Designing a minibinder against a DUF4232 domain-containing protein

The target, a DUF4232 domain-containing protein from an uncultured Jatrophihabitans species: MSSAAPRSTCTNVTVRVIRGSAAQGIEFAALQFSNAGKKACELYGYPMATLRLQGKQIGTPAQPATTATSAMKLAPGGTAESRLVDYVSCQAPLSDSVRVVVPGSTIHTVRPAQLRACVLRVGKLGQPE

The starting binder, 69 residues long: MRISLVHNKDGTFNLRFEKKGRLPRSARLDLKKLSDKQIKRKMAKVYPGVKDADLIEMLLSIMKTVAAQ

The two are predicted to dock like this:
Amino acid sequence: MSSAAPRSTCTNVTVRVIRGSAAQGIEFAALQFSNAGKKACELYGYPMATLRLQGKQIGTPAQPATTATSAMKLAPGGTAESRLVDYVSCQAPLSDSVRVVVPGSTIHTVRPAQLRACVLRVGKLGQPE
Amino acid sequence: MRISLVHNKDGTFNLRFEKKGRLPRSARLDLKKLSDKQIKRKMAKVYPGVKDADLIEMLLSIMKTVAAQ
């Protein structure tokens, strides 16, 4: 096993990306992390989210806005949400997907997402809206 | 709910909040003249009743990055 294991204890996580509302200059998406295991577990940290187009990374990974602690306990079937906020007033290409790494974990997946890699921020874990 | 953020030629930002059934609220934000605390306070007035300090921080972080470009 890894000698520098992630702090998160969730080992069976389903990731969903839900596109939120868009407005002038700002676009939202929700990253949802569901505990698909049979035991309660904890997520620690911020997710990593990196936009992709035709298999290639575009832009830099989404940055947290603060150093605030991000942590959430999940019962079986429970869901945590982190928000992606994108300032989209630039000429960056539109992604076809996002690579998401589960907070404090090596678990990752690629999900469909149409966002622009202009200035991308990722929020702390919280309850789904 | 819709949030608009526009970077003006003079370097300020216009933040606009729209929610169904409410009058739009907006603020002009000048990062050169106001502290982070003052900016966040003004943003909180655009979002009355929104308990989303994380979103306020993300929007401020975005504005700082855009202003530095």
């Amino acid at each position: 096993m890894s000698s520098a294991a992630p702090r998160s204890t969730c080992t069976n996580v389903t990731v969903r990306v839900i596109r939120g509302s868009a407005a002038q200059g700002i676009e939202f998406a929700a990253l949802q992390f569901s505990n698909a295991g049979k035991k309660a577990c904890e997520l620690y940290g911020y997710p990593m989210a990196t936009l992709r187009l035709q298999g290639k990374q575009i832009g830099t990974p989404a940055q947290p806005a603060t150093t605030a602690t991000s942590a959430m306990k999940l019962a079986p079937g429970g869901t945590a949400e982190s928000r992606l906020v994108d300032y989209v007033s630039c000429q960056a290409p539109l992604s076809d997907s996002v690579r998401v790494v589960v907070p404090g974990s090596t678990i990752h997946t690629v999900r469909p997402a149409q966002l622009r890699a202009c200035v991308l921020r990722v929020g702390k874990l919280g309850q789904p809206e | 709910m819709r949030i608009s953020l526009v970077h003006n030629k003079d370097g300020t930002f216009n933040l606009r909040f729209e929610k169904k059934g409410r009058l739009p609220r907006s603020a002009r934000l000048d990062l050169k003249k106001l502290s982070d605390k003052q900016i966040k306070r003004k943003m909180a007035k655009v979002y009355p009743g929104v308990k989303d300090a994380d979103l306020i921080e993300m929007l401020l972080s975005i504005m700082k990055t855009v202003a530095a470009q």

The site lies mostly on target strands, with the greasy side chains of Ile26, Phe28, Val85, Tyr87 and Val119 near the positive Arg83 and Arg121. Target loops add Gln24, Ala65, Thr66, Gly123 and Lys124. The binder meets this surface with its first strand, its second helix and a loop before that helix.

Nothing here is measured: all structures and effects come from a prediction model. Each round makes its swaps in the template, the best design so far, and is compared with it.

Round 1. Problem: What do Asp54Trp and Val66Phe, both in the second helix, do? Solution: Predicted affinity falls sharply, and the model cannot place the binder confidently. Asp54 hydrogen-bonds to the backbone of target Lys124, while Val66 rests on target Tyr87. Large aromatic rings may crowd either spot.

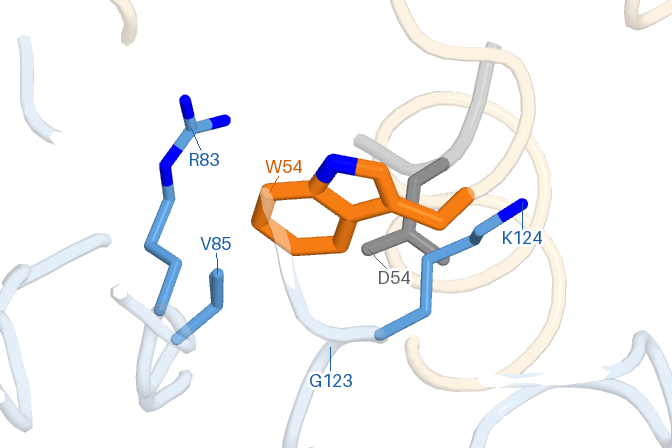
Asp54Trp laid onto the template's pose near target Arg83, Gly123 and Lys124, with the old side chain gray, the new one orange and target residues blue. In every panel, a dashed line is a polar contact in that particular model; the text follows the consensus of the predictions, so the two can differ.

Round 2. Problem: How does the binder fare with Arg2Glu, Ile3Met, Asp52Glu and Asp54Asn? Solution: Computed binding goes down steeply. Met3 still touches target Phe28, but Glu2 makes no lasting contact, and Asn54 loses the hydrogen bond to target Lys124. Glu52 keeps the salt bridge to target Arg83 yet lies near target Glu129, where like charges may repel.

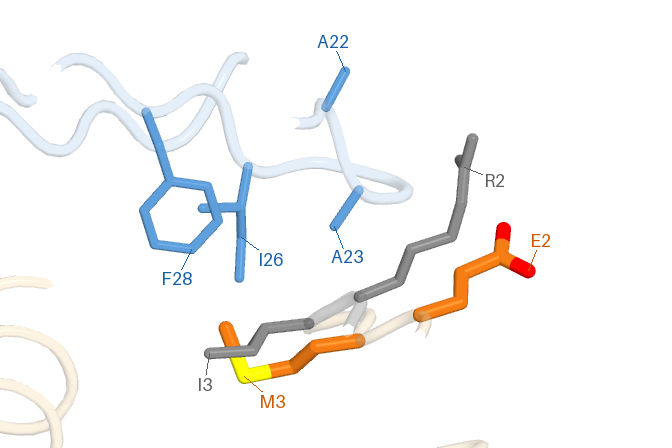
Ile3Met and Arg2Glu with target Ala22, Ala23, Ile26 and Phe28.

Round 3. Problem: What follows from Val6Gln, Asp54Pro, Ser61Arg and Ile62Leu? Solution: The set is predicted to be strongly deleterious, leaving no reliable pose. Arg61 would put a positive charge where serine hydrogen-bonds to target Arg121. Pro54 cannot make aspartate's side-chain hydrogen bond, and Leu62 reshapes a central hydrophobic contact. Any of these could contribute.

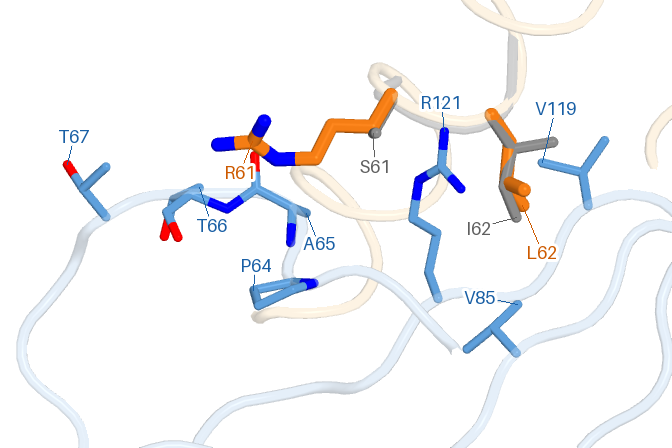
Ile62Leu and Ser61Arg laid onto the template's pose near target Ala65, Val85, Val119 and Arg121.

Round 4. Problem: Do Leu5Glu, Asp52Ser, Leu55Ile and Glu57Tyr help or hurt? Solution: They are expected to hurt badly, and the binder's placement becomes uncertain. Leu5 lies against target Ile26 and Tyr87, probably a poor home for a charge. Ser52 also gives up the charge that pairs with target Arg83.

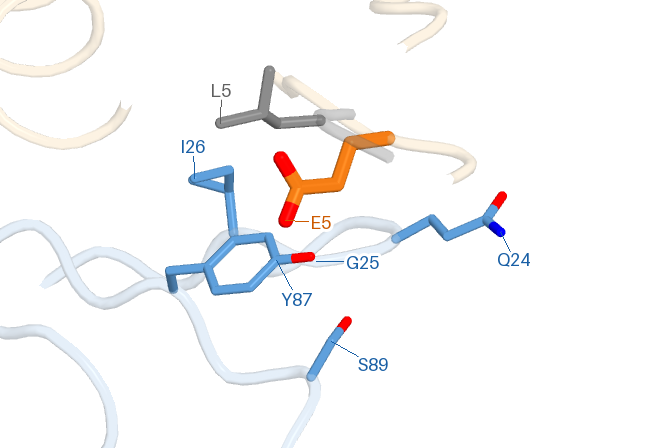
Leu5Glu laid onto the template's pose near target Gln24, Ile26 and Tyr87.

Round 5. Problem: What happens with Ser4Asn in the first strand and Asp54Glu in the second helix? Solution: Predicted affinity rises, and this design becomes the template. Asn4, like serine, hydrogen-bonds to the backbone of target Gln24. Glu54, one carbon longer than aspartate, keeps its bond to target Lys124 and adds a salt bridge to target Arg83. Binder Leu59 also gains contact with target Ile26. The bridge is a plausible cause, though neither swap is tested alone.

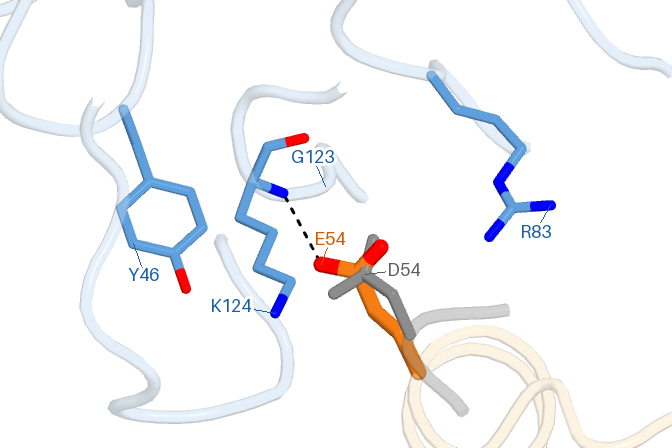
Asp54Glu with target Tyr46, Arg83, Gly123 and Lys124.

Round 6. Problem: What comes of Ile39Thr, Val50Asp, Ser61Asp and Ala68Lys? Solution: The combination is predicted to be neutral, so the template stays. Binder positions 39, 50 and 68 make no steady contact before or after. Asp61 trades serine's hydrogen bond to target Arg121 for a salt bridge, perhaps an even exchange once the cost of shedding water is paid.

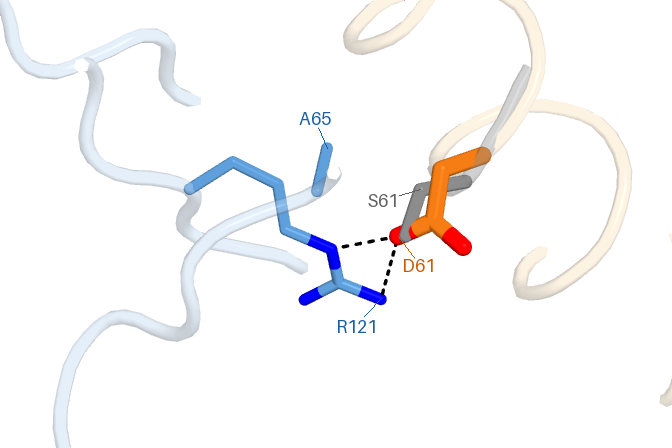
Ser61Asp with target Ala65 and Arg121.

Round 7. Problem: How do Arg2Lys, Leu5Glu, Glu54Met and Leu59Pro affect the design? Solution: Predicted affinity decreases greatly, and no dependable pose emerges. Met54 cannot form the salt bridge to target Arg83, and Glu5 again puts charge at a greasy contact. Pro59 replaces a leucine touching target Ile26 and probably disrupts the helix.

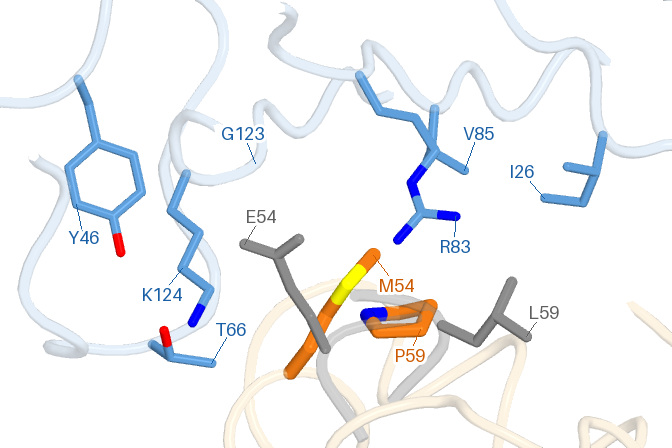
Glu54Met and Leu59Pro laid onto the template's pose near target Ile26, Arg83 and Lys124.

Round 8. Problem: What is the effect of Glu57Lys, Leu59Lys, Ser61Asp and Val66Thr along the second helix? Solution: Computed binding drops far, with no convincing pose. Asp61 is tolerated in round 6, so suspicion falls on the others. Lys59 and Thr66 bring polar groups to contacts with target Ile26 and Tyr87, while Lys57 reverses the charge beside target Thr66.

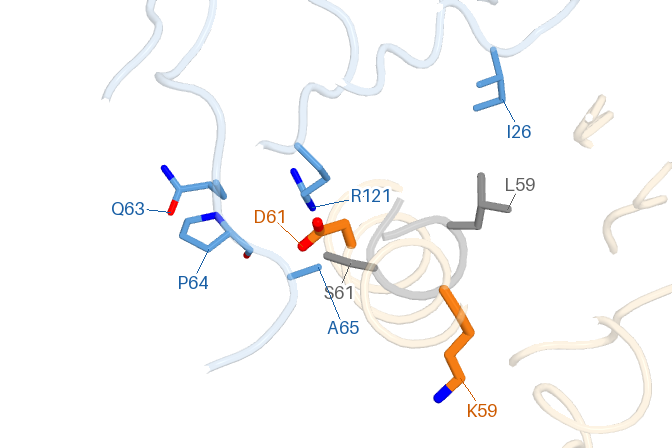
Ser61Asp and Leu59Lys laid onto the template's pose near target Ile26, Ala65 and Arg121.

Round 9. Problem: Where do Asn4Ser, Val6Ile, Val50Asp and Lys64Leu take the design? Solution: They are predicted to be beneficial, and all pass into the new template. Ile6 reaches target Gln24, which valine has ceased to touch steadily. Ser4 still leans on Gln24, without the hydrogen bond, and binder Met1 regains a backbone bond to target Ser21. Asp50 and Leu64 have no steady contact, though leucine may steady the helix. No single swap can claim the credit.

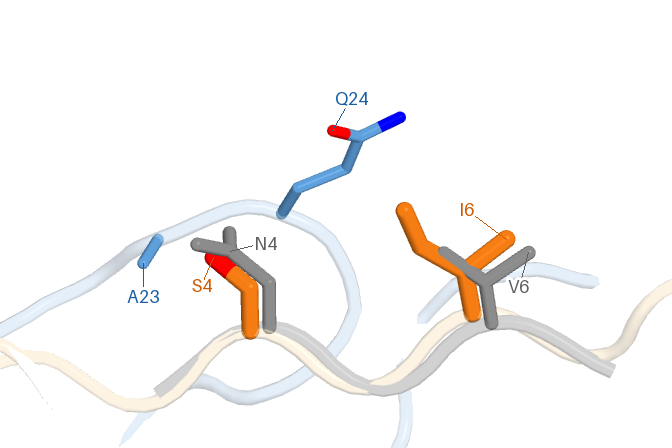
Asn4Ser and Val6Ile with target Ala23 and Gln24.

Round 10. Problem: What do Ile6Val, Asp50Val, Glu54Asp and Glu57Asp do together? Solution: Predicted affinity falls a long way. Val6 and Asp57 keep their contacts with target Gln24 and Thr66, respectively, but Asp54 lacks the salt bridge to target Arg83. Binder Ile3 and Leu59 also leave target Ile26, suggesting that the shorter side chains seat the binder differently.

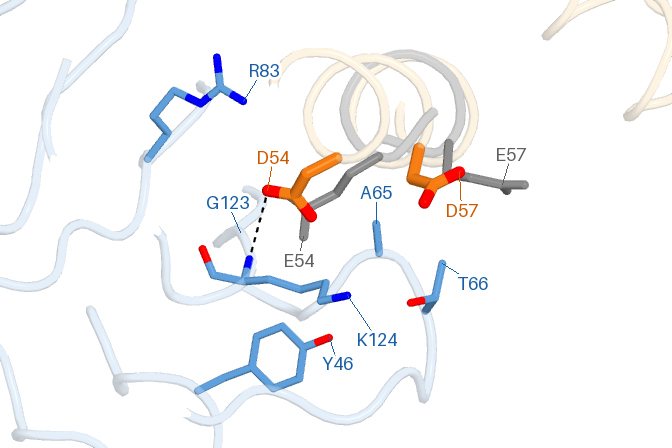
Glu54Asp and Glu57Asp with target Thr66, Arg83, Gly123 and Lys124.

Round 11. Problem: How does the design respond to Ile3Arg and Ile62Arg? Solution: The pair is expected to hurt severely, and the model finds no trustworthy pose. Ile3 covers target Ile26 and Phe28, while Ile62 nestles among target Val85, Tyr87, Val119 and Arg121. Arginines probably bury charge in these hydrophobic patches, and Arg62 may also repel target Arg121.

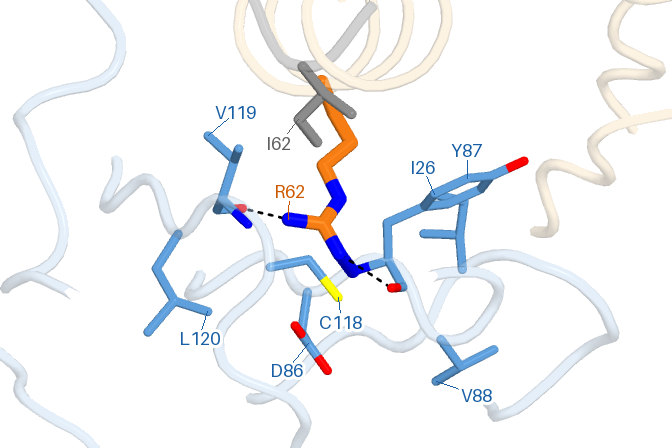
Ile62Arg with target Ile26, Tyr87 and Val119.

Round 12. Problem: What results from Ile6Tyr and Glu54His? Solution: A large decrease in affinity is predicted, and the pose is left in doubt. Histidine lacks the negative charge that pairs Glu54 with target Arg83. Tyrosine may fit poorly where Ile6 meets target Gln24.

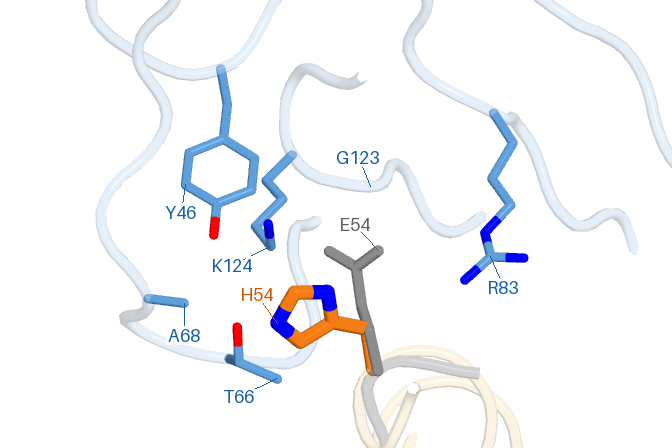
Glu54His laid onto the template's pose near target Tyr46, Arg83 and Lys124.

Round 13. Problem: Do Leu5Val, Asp52Glu, Glu54Asp and Leu55Met raise or lower predicted affinity? Solution: They lower it greatly. Val5 preserves leucine's contacts, but neither Glu52 nor Asp54 bridges to target Arg83, and Glu52 again approaches target Glu129. Met55 moves from target Phe28 to Arg83 and Val85, and binder Ile3 loses Phe28 too. These losses probably outweigh a new backbone bond from binder His7 to target Tyr87.

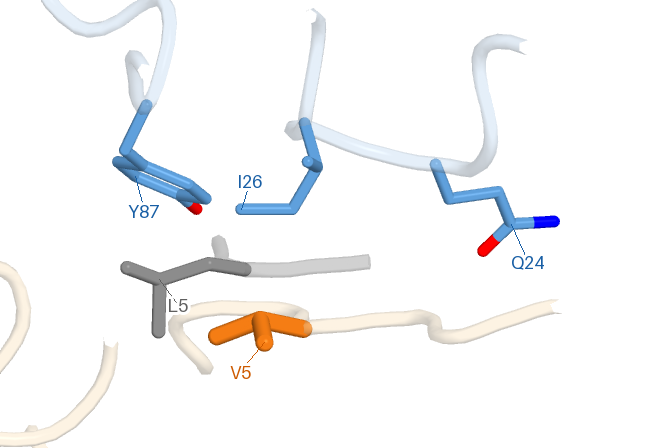
Leu5Val with target Gln24, Ile26 and Tyr87.

Round 14. Problem: What happens with Ile6His and Ile62Ser? Solution: Computed binding goes down markedly. His6 leaves target Gln24 and only grazes target Tyr87. The small, polar Ser62 still touches target Tyr87 and Val119 but loses Val85 and Arg121, probably leaving a gap that isoleucine fills.

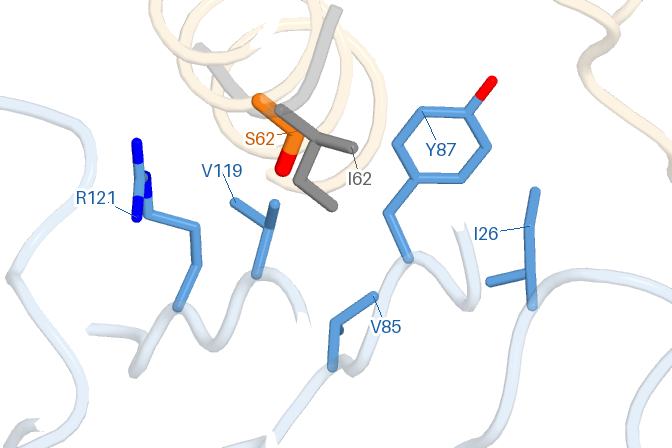
Ile62Ser with target Val85, Tyr87, Val119 and Arg121.

Round 15. Problem: How do Asp52Glu, Glu57Leu, Ser61Pro and Val66Pro fare? Solution: They are predicted to be highly deleterious, and the binder has no well-defined placement. Proline lacks the backbone NH that a helix needs, so Pro61 and Pro66 probably distort the segment facing target Arg121 and Tyr87. Pro61 also removes the hydroxyl that bonds to target Arg121.

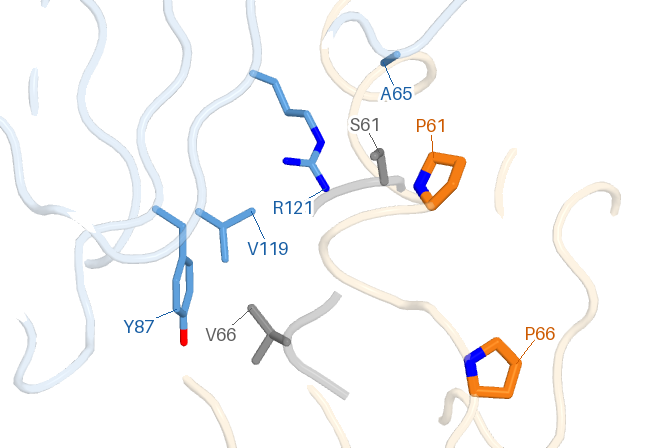
Ser61Pro and Val66Pro laid onto the template's pose near target Tyr87, Val119 and Arg121.

Round 16. Problem: What follows from Arg2Tyr, Ile3Leu, Met58Phe and Val66Ala? Solution: Predicted affinity plunges, and the pose cannot be trusted. Flexible Met58 fits among target Ala65, Arg83, Val85 and Arg121, where a rigid ring may not. Ala66 offers target Tyr87 less surface, and Tyr2 replaces an arginine that bonds to the backbone of target Ala22.

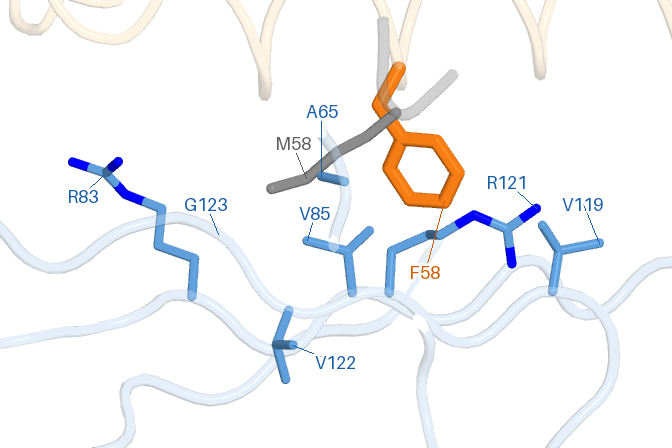
Met58Phe with target Ala65, Arg83, Val85 and Arg121.

Round 17. Problem: What is the effect of Glu54Asp and Leu64Lys? Solution: Predicted affinity decreases, though less drastically. Here Asp54 does bridge to target Arg83, and position 64 makes no steady contact either way. Binder Ile3 loses target Ile26, but other contacts appear, so the contacts do not clearly explain the result.

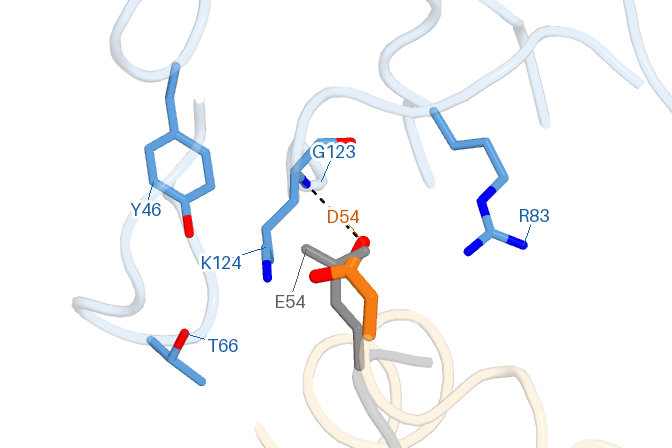
Glu54Asp with target Arg83, Gly123 and Lys124.

Round 18. Problem: What do Ile6Leu in the first strand and Gln69Phe at the binder's tail do? Solution: They are expected to hurt considerably. Leu6 still touches target Gln24, and Phe69, like glutamine, only brushes target Val119. Binder Ile3 again loses target Ile26, but the contacts change too little to explain so large a drop.

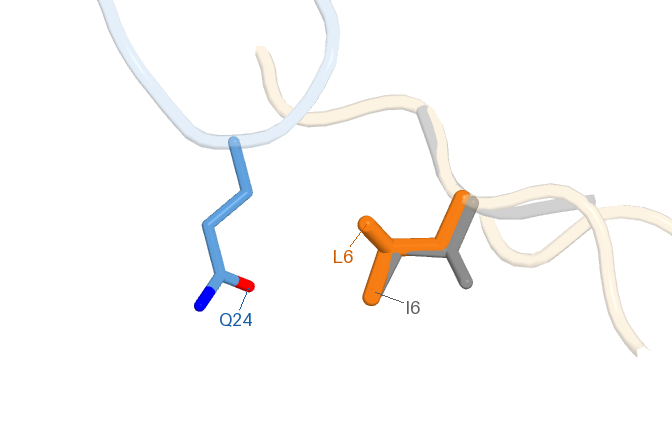
Ile6Leu with target Gln24.

Round 19. Problem: How does the binder respond to Asp52Trp and Met58Leu? Solution: Computed binding falls heavily. Leu58 keeps methionine's contacts and adds target Val122 and Gly123. Trp52, however, makes no steady contact, and binder Glu54 also loses its bridge to target Arg83. Leaving that arginine unpaired is a likely cause.

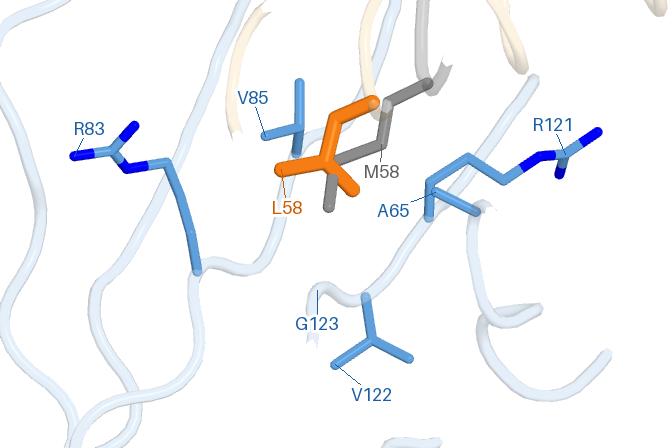
Met58Leu with target Ala65, Arg83, Val85, Arg121, Val122 and Gly123.

The best design is the template from round 9: MRISLIHNKDGTFNLRFEKKGRLPRSARLDLKKLSDKQIKRKMAKVYPGDKDAELIEMLLSIMLTVAAQ

It differs from the start by Val6Ile, Val50Asp, Asp54Glu and Lys64Leu. Its predicted affinity is far higher, and its interface is modelled with confidence.

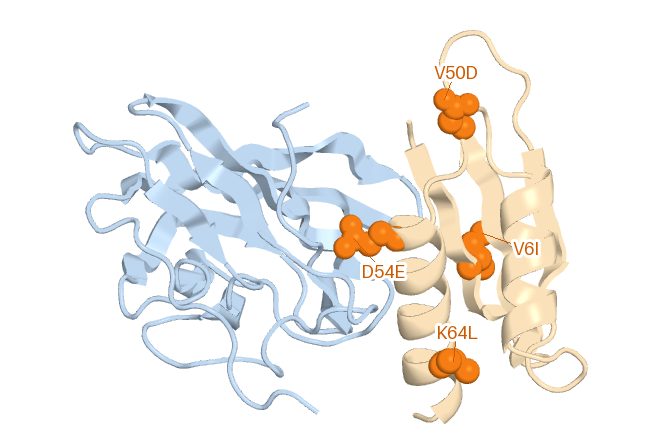
The whole final complex, with the target pale blue, the binder pale orange and side chains that differ from the start as orange spheres.

What does this target want from a binder? Since swaps always come in groups, preferences at single positions are inferences. The predictions favor a first strand whose backbone bonds to target Ser21 and Gln24, with Ile3 and Leu5 covering target Ile26, Phe28 and Tyr87, and Ile6 against target Gln24. They favor an unbroken second helix with a hydrophobic face of Leu55, Met58, Leu59, Ile62 and Val66. Around that face, they favor Asp52 and Glu54 paired with target Arg83, and hydrogen-bonding side chains such as Ser61 and Thr65 beside target Arg121, with aspartate tolerated at binder position 61.

The predictions disfavor designs with charged or polar side chains in the hydrophobic patches, prolines in the helix, or bulky rings at binder positions 6, 52, 54, 58 and 66. They also disfavor lengthening Asp52, which brings its charge near target Glu129, and leaving target Arg83 without an acidic partner.